# Substitutions in a nanobody designed against acireductone dioxygenase

Target, a bacterial acireductone dioxygenase: MITAYQHAIDKLVAEKGYQSWDVISLRADNPQKEALRAKFLNEHTHGEDEVRFFVEGAGLFCLHIGDQVYQVLCEKNDLISVPAGTPHWFDMGSEPNFTAIRIFDNPEGWVAQFTGDAIADAYPRLL

Starting nanobody: EVQLVESGGGLVQPGGSLRLSCAASGFDFDLSALSWVRQAPGKGLEWIGRIFPGGTAFYNPSLKSLVTISRDNSKNTLYLQMNSLRAEDTATYYCATDDGFDYSLEFSYWGQGTTVTVSS

Backbone model:
């Protein structure tokens, strides 16, 4: 398990200089999947860049930039970086199935700041 | 099944030291960041710090001088070393981890806690 992801971790650390990382997996048998999905579908910002590298499965990032929303489907080998302060949400689907490396560079920015904007309700959901 | 079991709590005199342990199972400990959190009687939860798989740790600034978090990946065990304990450090201490993708401090799994009482 760790060996399969270690090469990707080493590359990200070497190329980006990140010192703090972990691996998150969510699958359809997670008993908290509905609560987590509802929470991540709520538009929010972070005080740090949100860097995720997908090593398995998929998830949908929706980035609210200016008056536009950009929907980015992340799949295996995709790296996404959401700059600090960018309003966004994440849709894992009703049957989540992904593994991603989370990269952390600023511990103060790990807490979400919810915007209160219901804009995410106007966009399609993953199935 | 994810399990987190804290131990090492007890009664300690002011100025004393204590090391807490958290035995983990049911997930890839080597790939997970873990946190210590405490709750004093009648108070809310207070985050103590987090340690990443590579050993880098971040601490609540108000507690940084009093605590050290370490991990032994070969034993799937998380440690909290506390020094110069004061009566206000009386609390139940929990280890925690999360499976949240977008938020890093909302913990999905908690141990049952170990109680530390600092009293003469």
């Amino acid at each position: 398990m760790i060996t399969a992801y270690q090469h990707a971790i080493d590359k990200l650390v070497a190329e980006k200089g990140y010192q703090s990382w972990d691996v998150i997996s969510l699958r359809a048998d997670n008993p908290q999947k509905e609560a987590l999905r509802a929470k991540f579908l709520n538009e929010h910002t972070h005080g740090e860049d949100e860097v995720r590298f997908f090593v398995e499965g998929a998830g949908l990032f929706c980035l609210h930039i200016g008056d536009q929303v950009y929907q980015v489907l992340c799949e295996k080998n995709d790296l996404i970086s959401v700059p600090a302060g960018t309003p966004h949400w994440f849709d894992m689907g009703s049957e989540p199935n992904f593994t991603a490396i989370r990269i952390f560079d600023n511990p103060e920015g790990w807490v979400a700041q919810f915007t209160g904007d219901a804009i995410a309700d106007a966009y399609p959901r993953l199935l | 099944e994810v399990q987190l079991v804290e131990s090492g709590g007890g009664l300690v005199q002011p100025g004393g030291s204590l090391r807490l342990s958290c035995a983990a199972s049911g997930f890839d400990f080597d790939l997970s960041a873990l946190s210590w959190v405490r709750q004093a009687p009648g108070k809310g939860l207070e985050w103590i710090g987090r340690i990443f798989p590579g050993g880098t740790a971040f601490y609540n600034p108000s507690l940084k001088s009093l605590v050290t978090i370490s991990r032994d990946n070969s034993k799937n065990t998380l440690y909290l070393q506390m020094n110069s304990l004061r009566a206000e450090d009386t609390a139940t201490y929990y280890c925690a981890t999360d499976d949240g993708f977008d938020y890093s401090l909302e913990f999905s799994y908690w141990g049952q806690g170990t109680t530390v009482t600092v009293s003469s």

The site comprised a strand surface, including target W21, D22, V23 and an aromatic cluster (F54, F61, F90, F98), flanked by helices bearing K39, F40 and W110. The binder's CDR1 and CDR2 loops lay around target W21, while CDR3 reached the cluster. Numbering is sequential along each chain, without an antibody scheme. All structures and binding effects were computed rather than measured.

## 1. F52M, Y103D and S104V

Binder F52, Y103 and S104 became methionine, aspartate and valine. F52 had touched target W21, F104 and W110, Y103 had lain against target F40 and F114, and S104 had shared a backbone hydrogen bond with target W110.

For this variant, predicted binding deteriorated, and the start remained the running best. No reliable pose emerged, so the cost of removing two aromatic rings was only a plausible explanation.

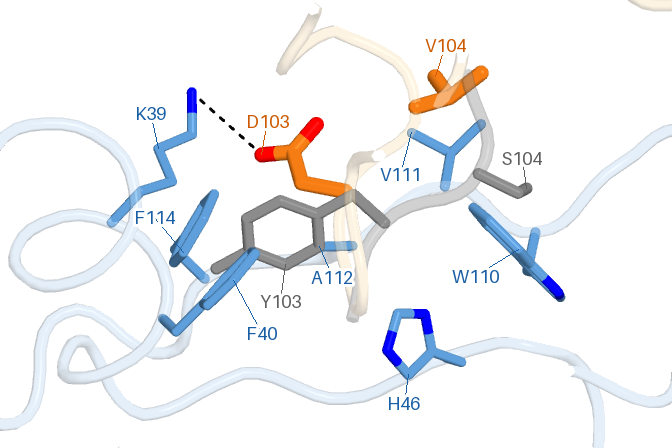
Y103D and S104V near target F40, W110 and F114, with old side chains gray, new ones orange and target residues blue. In every panel, a dashed line is a polar contact in that particular model; the description keeps to bonds found in a majority of the models.

## 2. L31I, F58L and G100S

Binder L31 had touched target I2 and V23, F58 had met target P107 and W110, and the G100 backbone had hydrogen-bonded to target R102.

With L31I, F58L and G100S, affinity was expected to stay about level, and the start was retained. I31 added target W21, L58 lost target W110, and S100 made no lasting contact. Gains and losses may have cancelled.

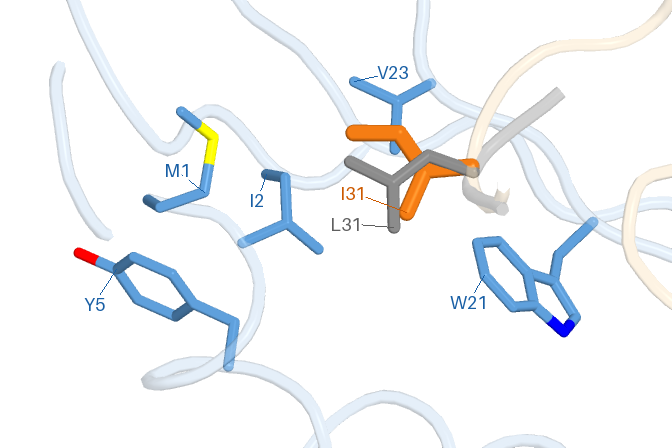
L31I near target I2, W21 and V23.

## 3. P53F, Y103T and Y109H

Binder P53 had rested on target W21 and D22, and Y103 on the patch around target F40. Y109 had only grazed target N30.

The computed verdict on P53F, Y103T and Y109H was a greatly impaired binder, which was set aside. The complex could not be modelled with confidence, leaving no contacts to explain the loss.

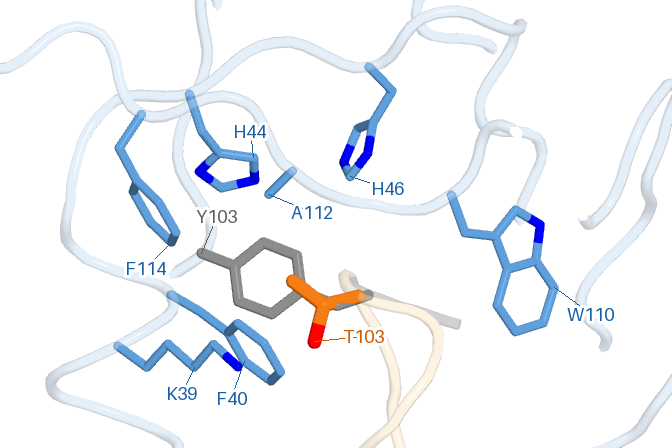
Y103T near target F40, H44 and F114.

## 4. A33S

A33S added a hydroxyl to a CDR1 side chain that had rested against target D22.

For this variant, predicted binding improved, making it the running best. S33 kept the contact and hydrogen-bonded to D22, suggesting that a small donor suited the carboxylate better than a methyl group did. The pose also shifted, so other contacts may have contributed.

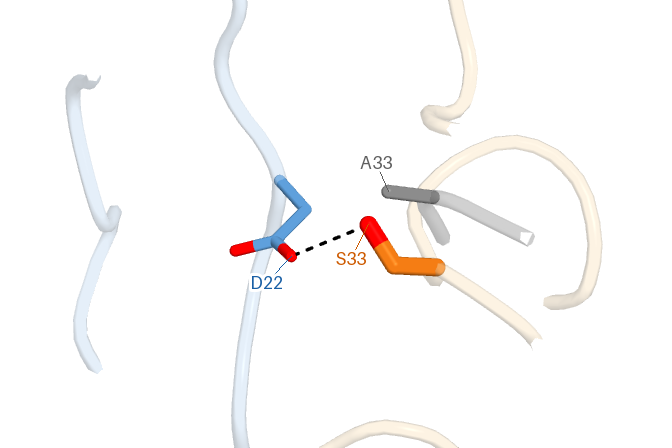
A33S beside target D22.

## 5. F107T

F107T replaced a CDR3 ring that had only brushed target Q32.

With this substitution, affinity was expected to increase, and it joined A33S in the running best. T107 hydrogen-bonded to target K39, and in the shifted pose binder F52 and F58 gained contact with target W110. Exchanging an underused ring for a polar partner to lysine probably helped.

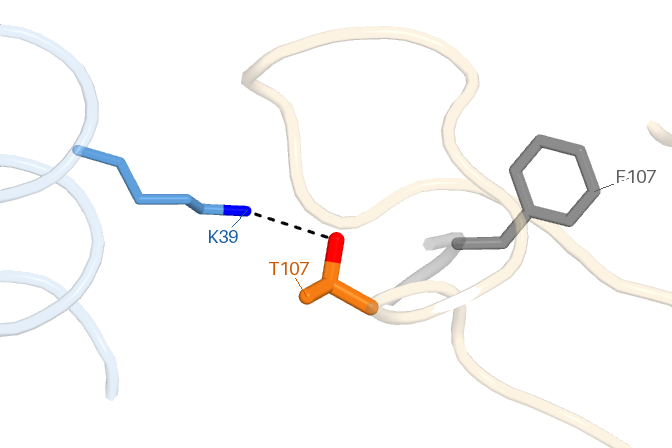
F107T beside target K39, with the old binder laid onto the new pose.

## 6. F101M

F101M put a flexible chain in place of another CDR3 ring. In the running best, F101 had moved from the aromatic cluster to target K39, F40, H44, A112 and F114.

The computed verdict was an impaired binder, so F101 stayed. M101 kept only target F40. Although binder D102 gained a salt bridge to target K39, this apparently could not replace the ring's broad packing.

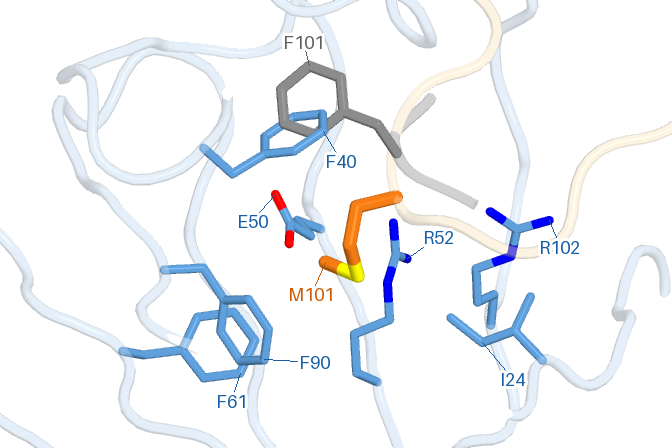
F101M near target F40, R52, F61 and F90.

## 7. G100N, Y103L and T107F

The binder's G100 backbone had hydrogen-bonded to target R102, and T107 to target K39. Y103 had by then come to bond with target D22 and lie against F104 and W110.

For the variant carrying G100N, Y103L and T107F, predicted binding deteriorated, and the running best stood. In a shifted pose, N100 kept its backbone bond, L103 touched only target V111, and F107 lost the lysine bond. Undoing a favorable substitution probably contributed, although its share was not isolated.

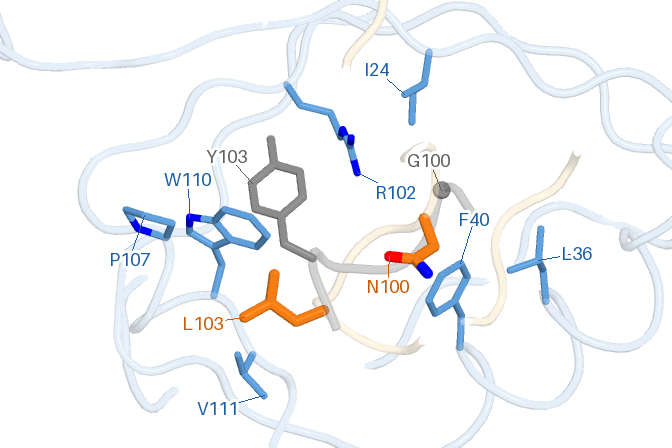
Y103L and G100N near target R102, W110 and V111.

## 8. R50I, F52K and Y103S

Binder R50, F52 and Y103 had all touched target W110, with R50 also near the like-charged target R102.

With R50I, F52K and Y103S, affinity was expected to fall sharply, and none was kept. No dependable pose was obtained. Stripping three large side chains from around W110 may have outweighed any relief of repulsion.

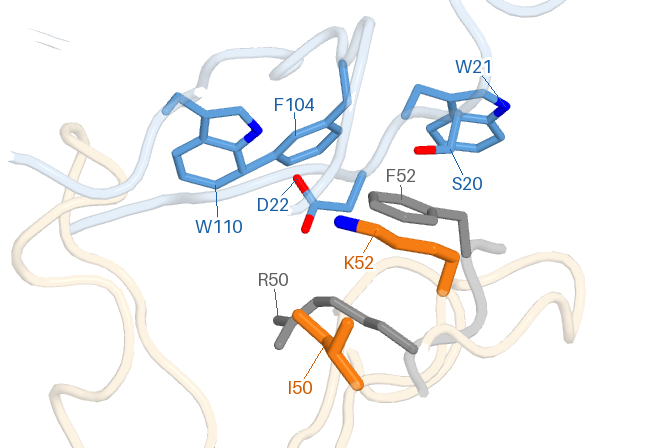
F52K and R50I near target W21, D22 and W110.

## 9. F101V

F101V introduced a short, branched side chain where the binder's ring had spanned the patch around target F40, H44 and F114.

The computed verdict was an impaired binder, and F101 again stayed. The pose shifted, and V101 touched only target F40. Like methionine, valine seemed to cover too little of this surface despite being hydrophobic.

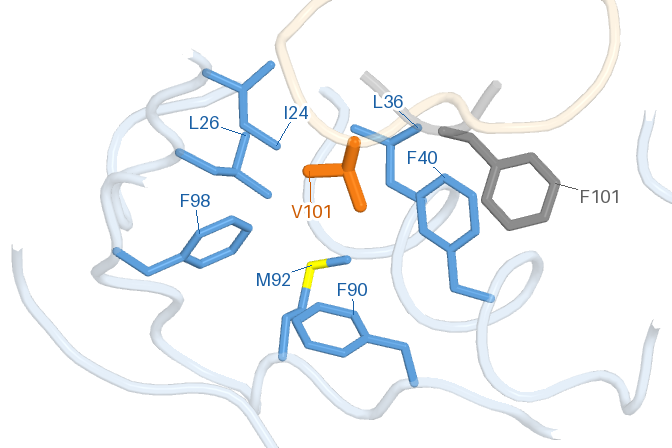
F101V near target L36, F40, F90 and F98.

## 10. S33A, F58Y and D99N

Binder S33 had hydrogen-bonded to target D22, F58 had touched target S20, D105, P107 and W110, and D99 had formed a salt bridge with target K39.

For the variant combining S33A, F58Y and D99N, predicted binding weakened, leaving the running best unchanged. Y58 hydrogen-bonded to target S20 and N99 to target Q32, but these gains apparently did not repay the lost serine bond and salt bridge.

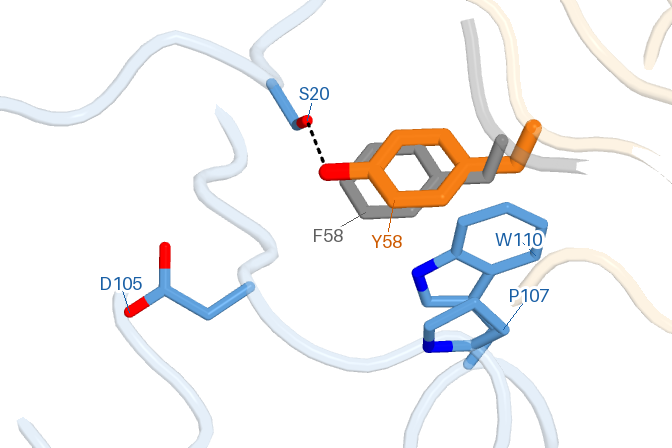
F58Y near target S20, D105, P107 and W110.

## 11. L31W

L31W enlarged a CDR1 residue that had touched target Y5 and V23 and paired with the V23 backbone.

With this substitution, affinity was expected to hold roughly steady, and L31 was retained. W31 kept the backbone bond and spread over target I2, Q6, I9, W21 and V23. The wider contact brought no evident benefit, perhaps because the backbone bond, common to leucine, isoleucine and tryptophan, mattered more.

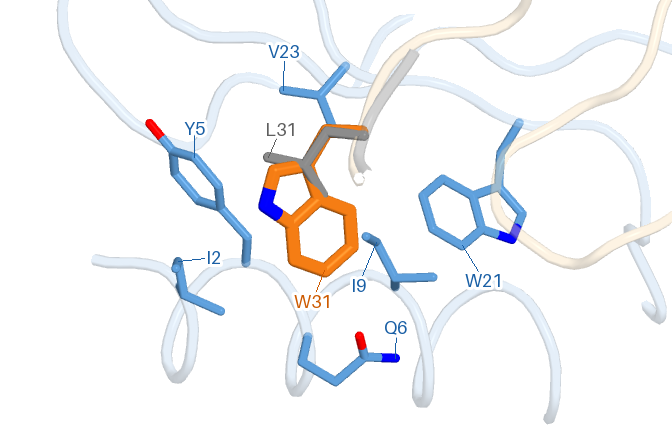
L31W near target I2, Q6, I9, W21 and V23.

## 12. P53L, F101N and S104R

Binder P53 had lain against target W21 and D22, F101 had covered the target F40 patch, and S104 had scarcely reached target V111.

The computed verdict on P53L, F101N and S104R was a severely impaired binder, which was dropped. In a shifted pose, L53 added a backbone bond to target W21 and R104 leaned on target V111, but N101 merely grazed target R102. Lost hydrophobic packing at 101 was a likely contributor, as was the broken salt bridge from binder D99 to target K39.

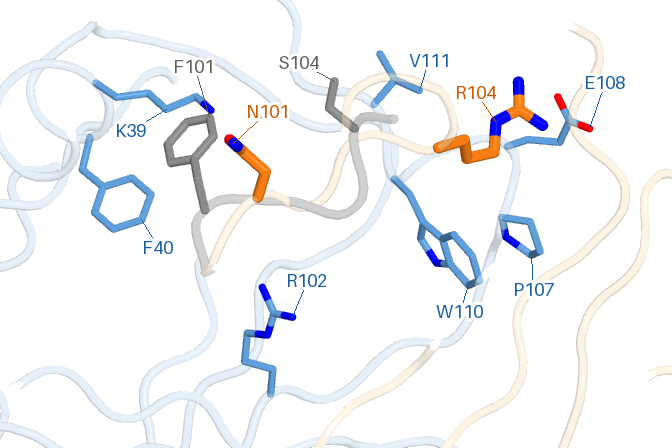
F101N and S104R near target F40, R102 and V111.

## 13. S33G, F58P and F101I

Binder S33 had bonded to target D22, F58 had covered a surface including target P107 and W110, and F101 had occupied the target F40 patch.

For the variant with S33G, F58P and F101I, predicted binding improved, and all three entered the running best. The pose shifted, seating I101 in the aromatic cluster with a backbone hydrogen bond to target R52. P58 kept target P107 and W110, while G33 hardly met D22. Packing in the cluster may have outweighed the lost serine bond, but no substitution could be credited alone.

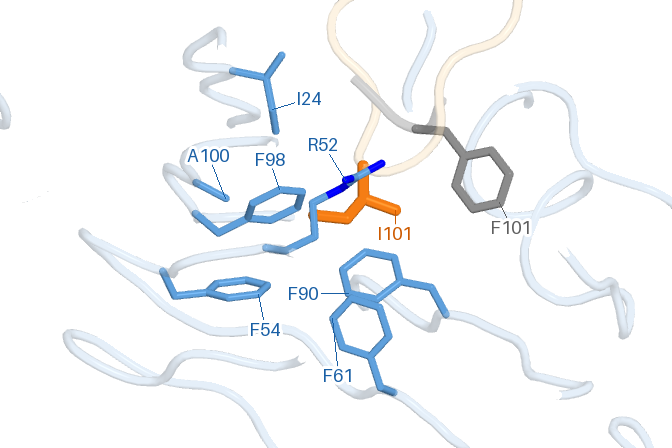
F101I near target R52, F54, F61, F90 and F98, with the old binder laid onto the new pose.

## 14. E106W

E106W put a bulky, neutral ring in place of a CDR3 glutamate that had formed a salt bridge with target K39.

With this substitution, affinity was expected to drop steeply, so E106 stayed. W106 found no stable partner, and the shifted pose separated binder P58 from target W110 and binder I101 from target F61. The charge pair had probably helped position the loop.

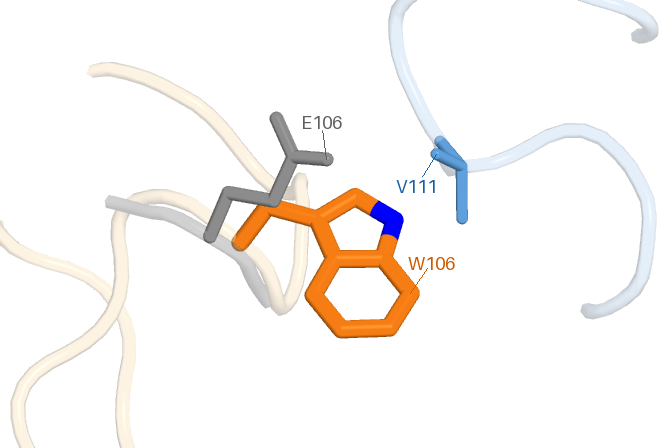
E106W and target V111, with the old binder laid onto the new pose.

## 15. D102F

D102F replaced a CDR3 aspartate that had touched target F40 and hydrogen-bonded to target H44 and H46, close to the like-charged E50.

The computed verdict was a greatly impaired binder, and D102 was kept. F102 lay against target F40, H44, A112 and F114 but made neither histidine bond, and binder S104 lost its bond to target K39. These polar interactions seemed worth more than extra packing or relief from repulsion.

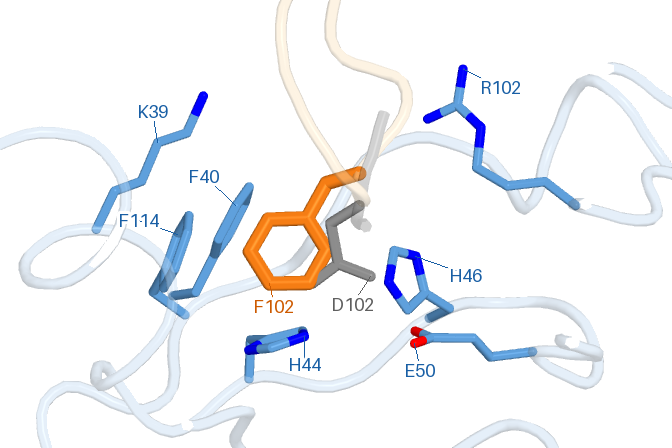
D102F near target F40, H44, H46 and E50.

## What the target favors

Variant 13 was the best overall. It differed from the start by A33G, F58P, F101I and F107T, had a confidently modelled interface, and was predicted to bind far better.

Final nanobody: EVQLVESGGGLVQPGGSLRLSCAASGFDFDLSGLSWVRQAPGKGLEWIGRIFPGGTAPYNPSLKSLVTISRDNSKNTLYLQMNSLRAEDTATYYCATDDGIDYSLETSYWGQGTTVTVSS

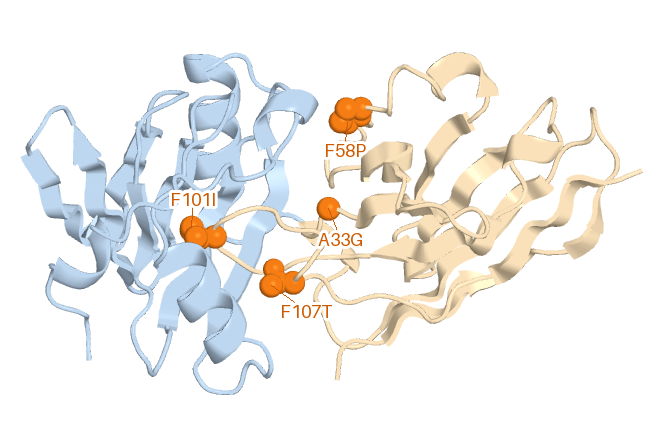
The final complex, with the target pale blue, the binder pale orange and side chains that differ from the start as orange spheres.

The predictions favored a CDR3 combining a hydrophobic anchor with polar neighbors. Binder I101 occupied the aromatic cluster, although it was tested only alongside G33 and P58. Aspartate at binder 102 suited the target histidines, glutamate at 106 paired with target K39, and threonine was preferred to phenylalanine at 107.

Elsewhere, the favored design kept the rings of binder F52 and Y103 against target F104 and W110, though neither position was varied alone. Binder 31 tolerated different hydrophobic side chains while pairing with the target V23 backbone. At binder 33, serine surpassed alanine, and glycine served in combination.

The predictions argued against replacing the acids at binder 102 or 106 with aromatic rings, against methionine or valine alone at 101, and, less directly, against a polar residue at 101 or smaller side chains at 103.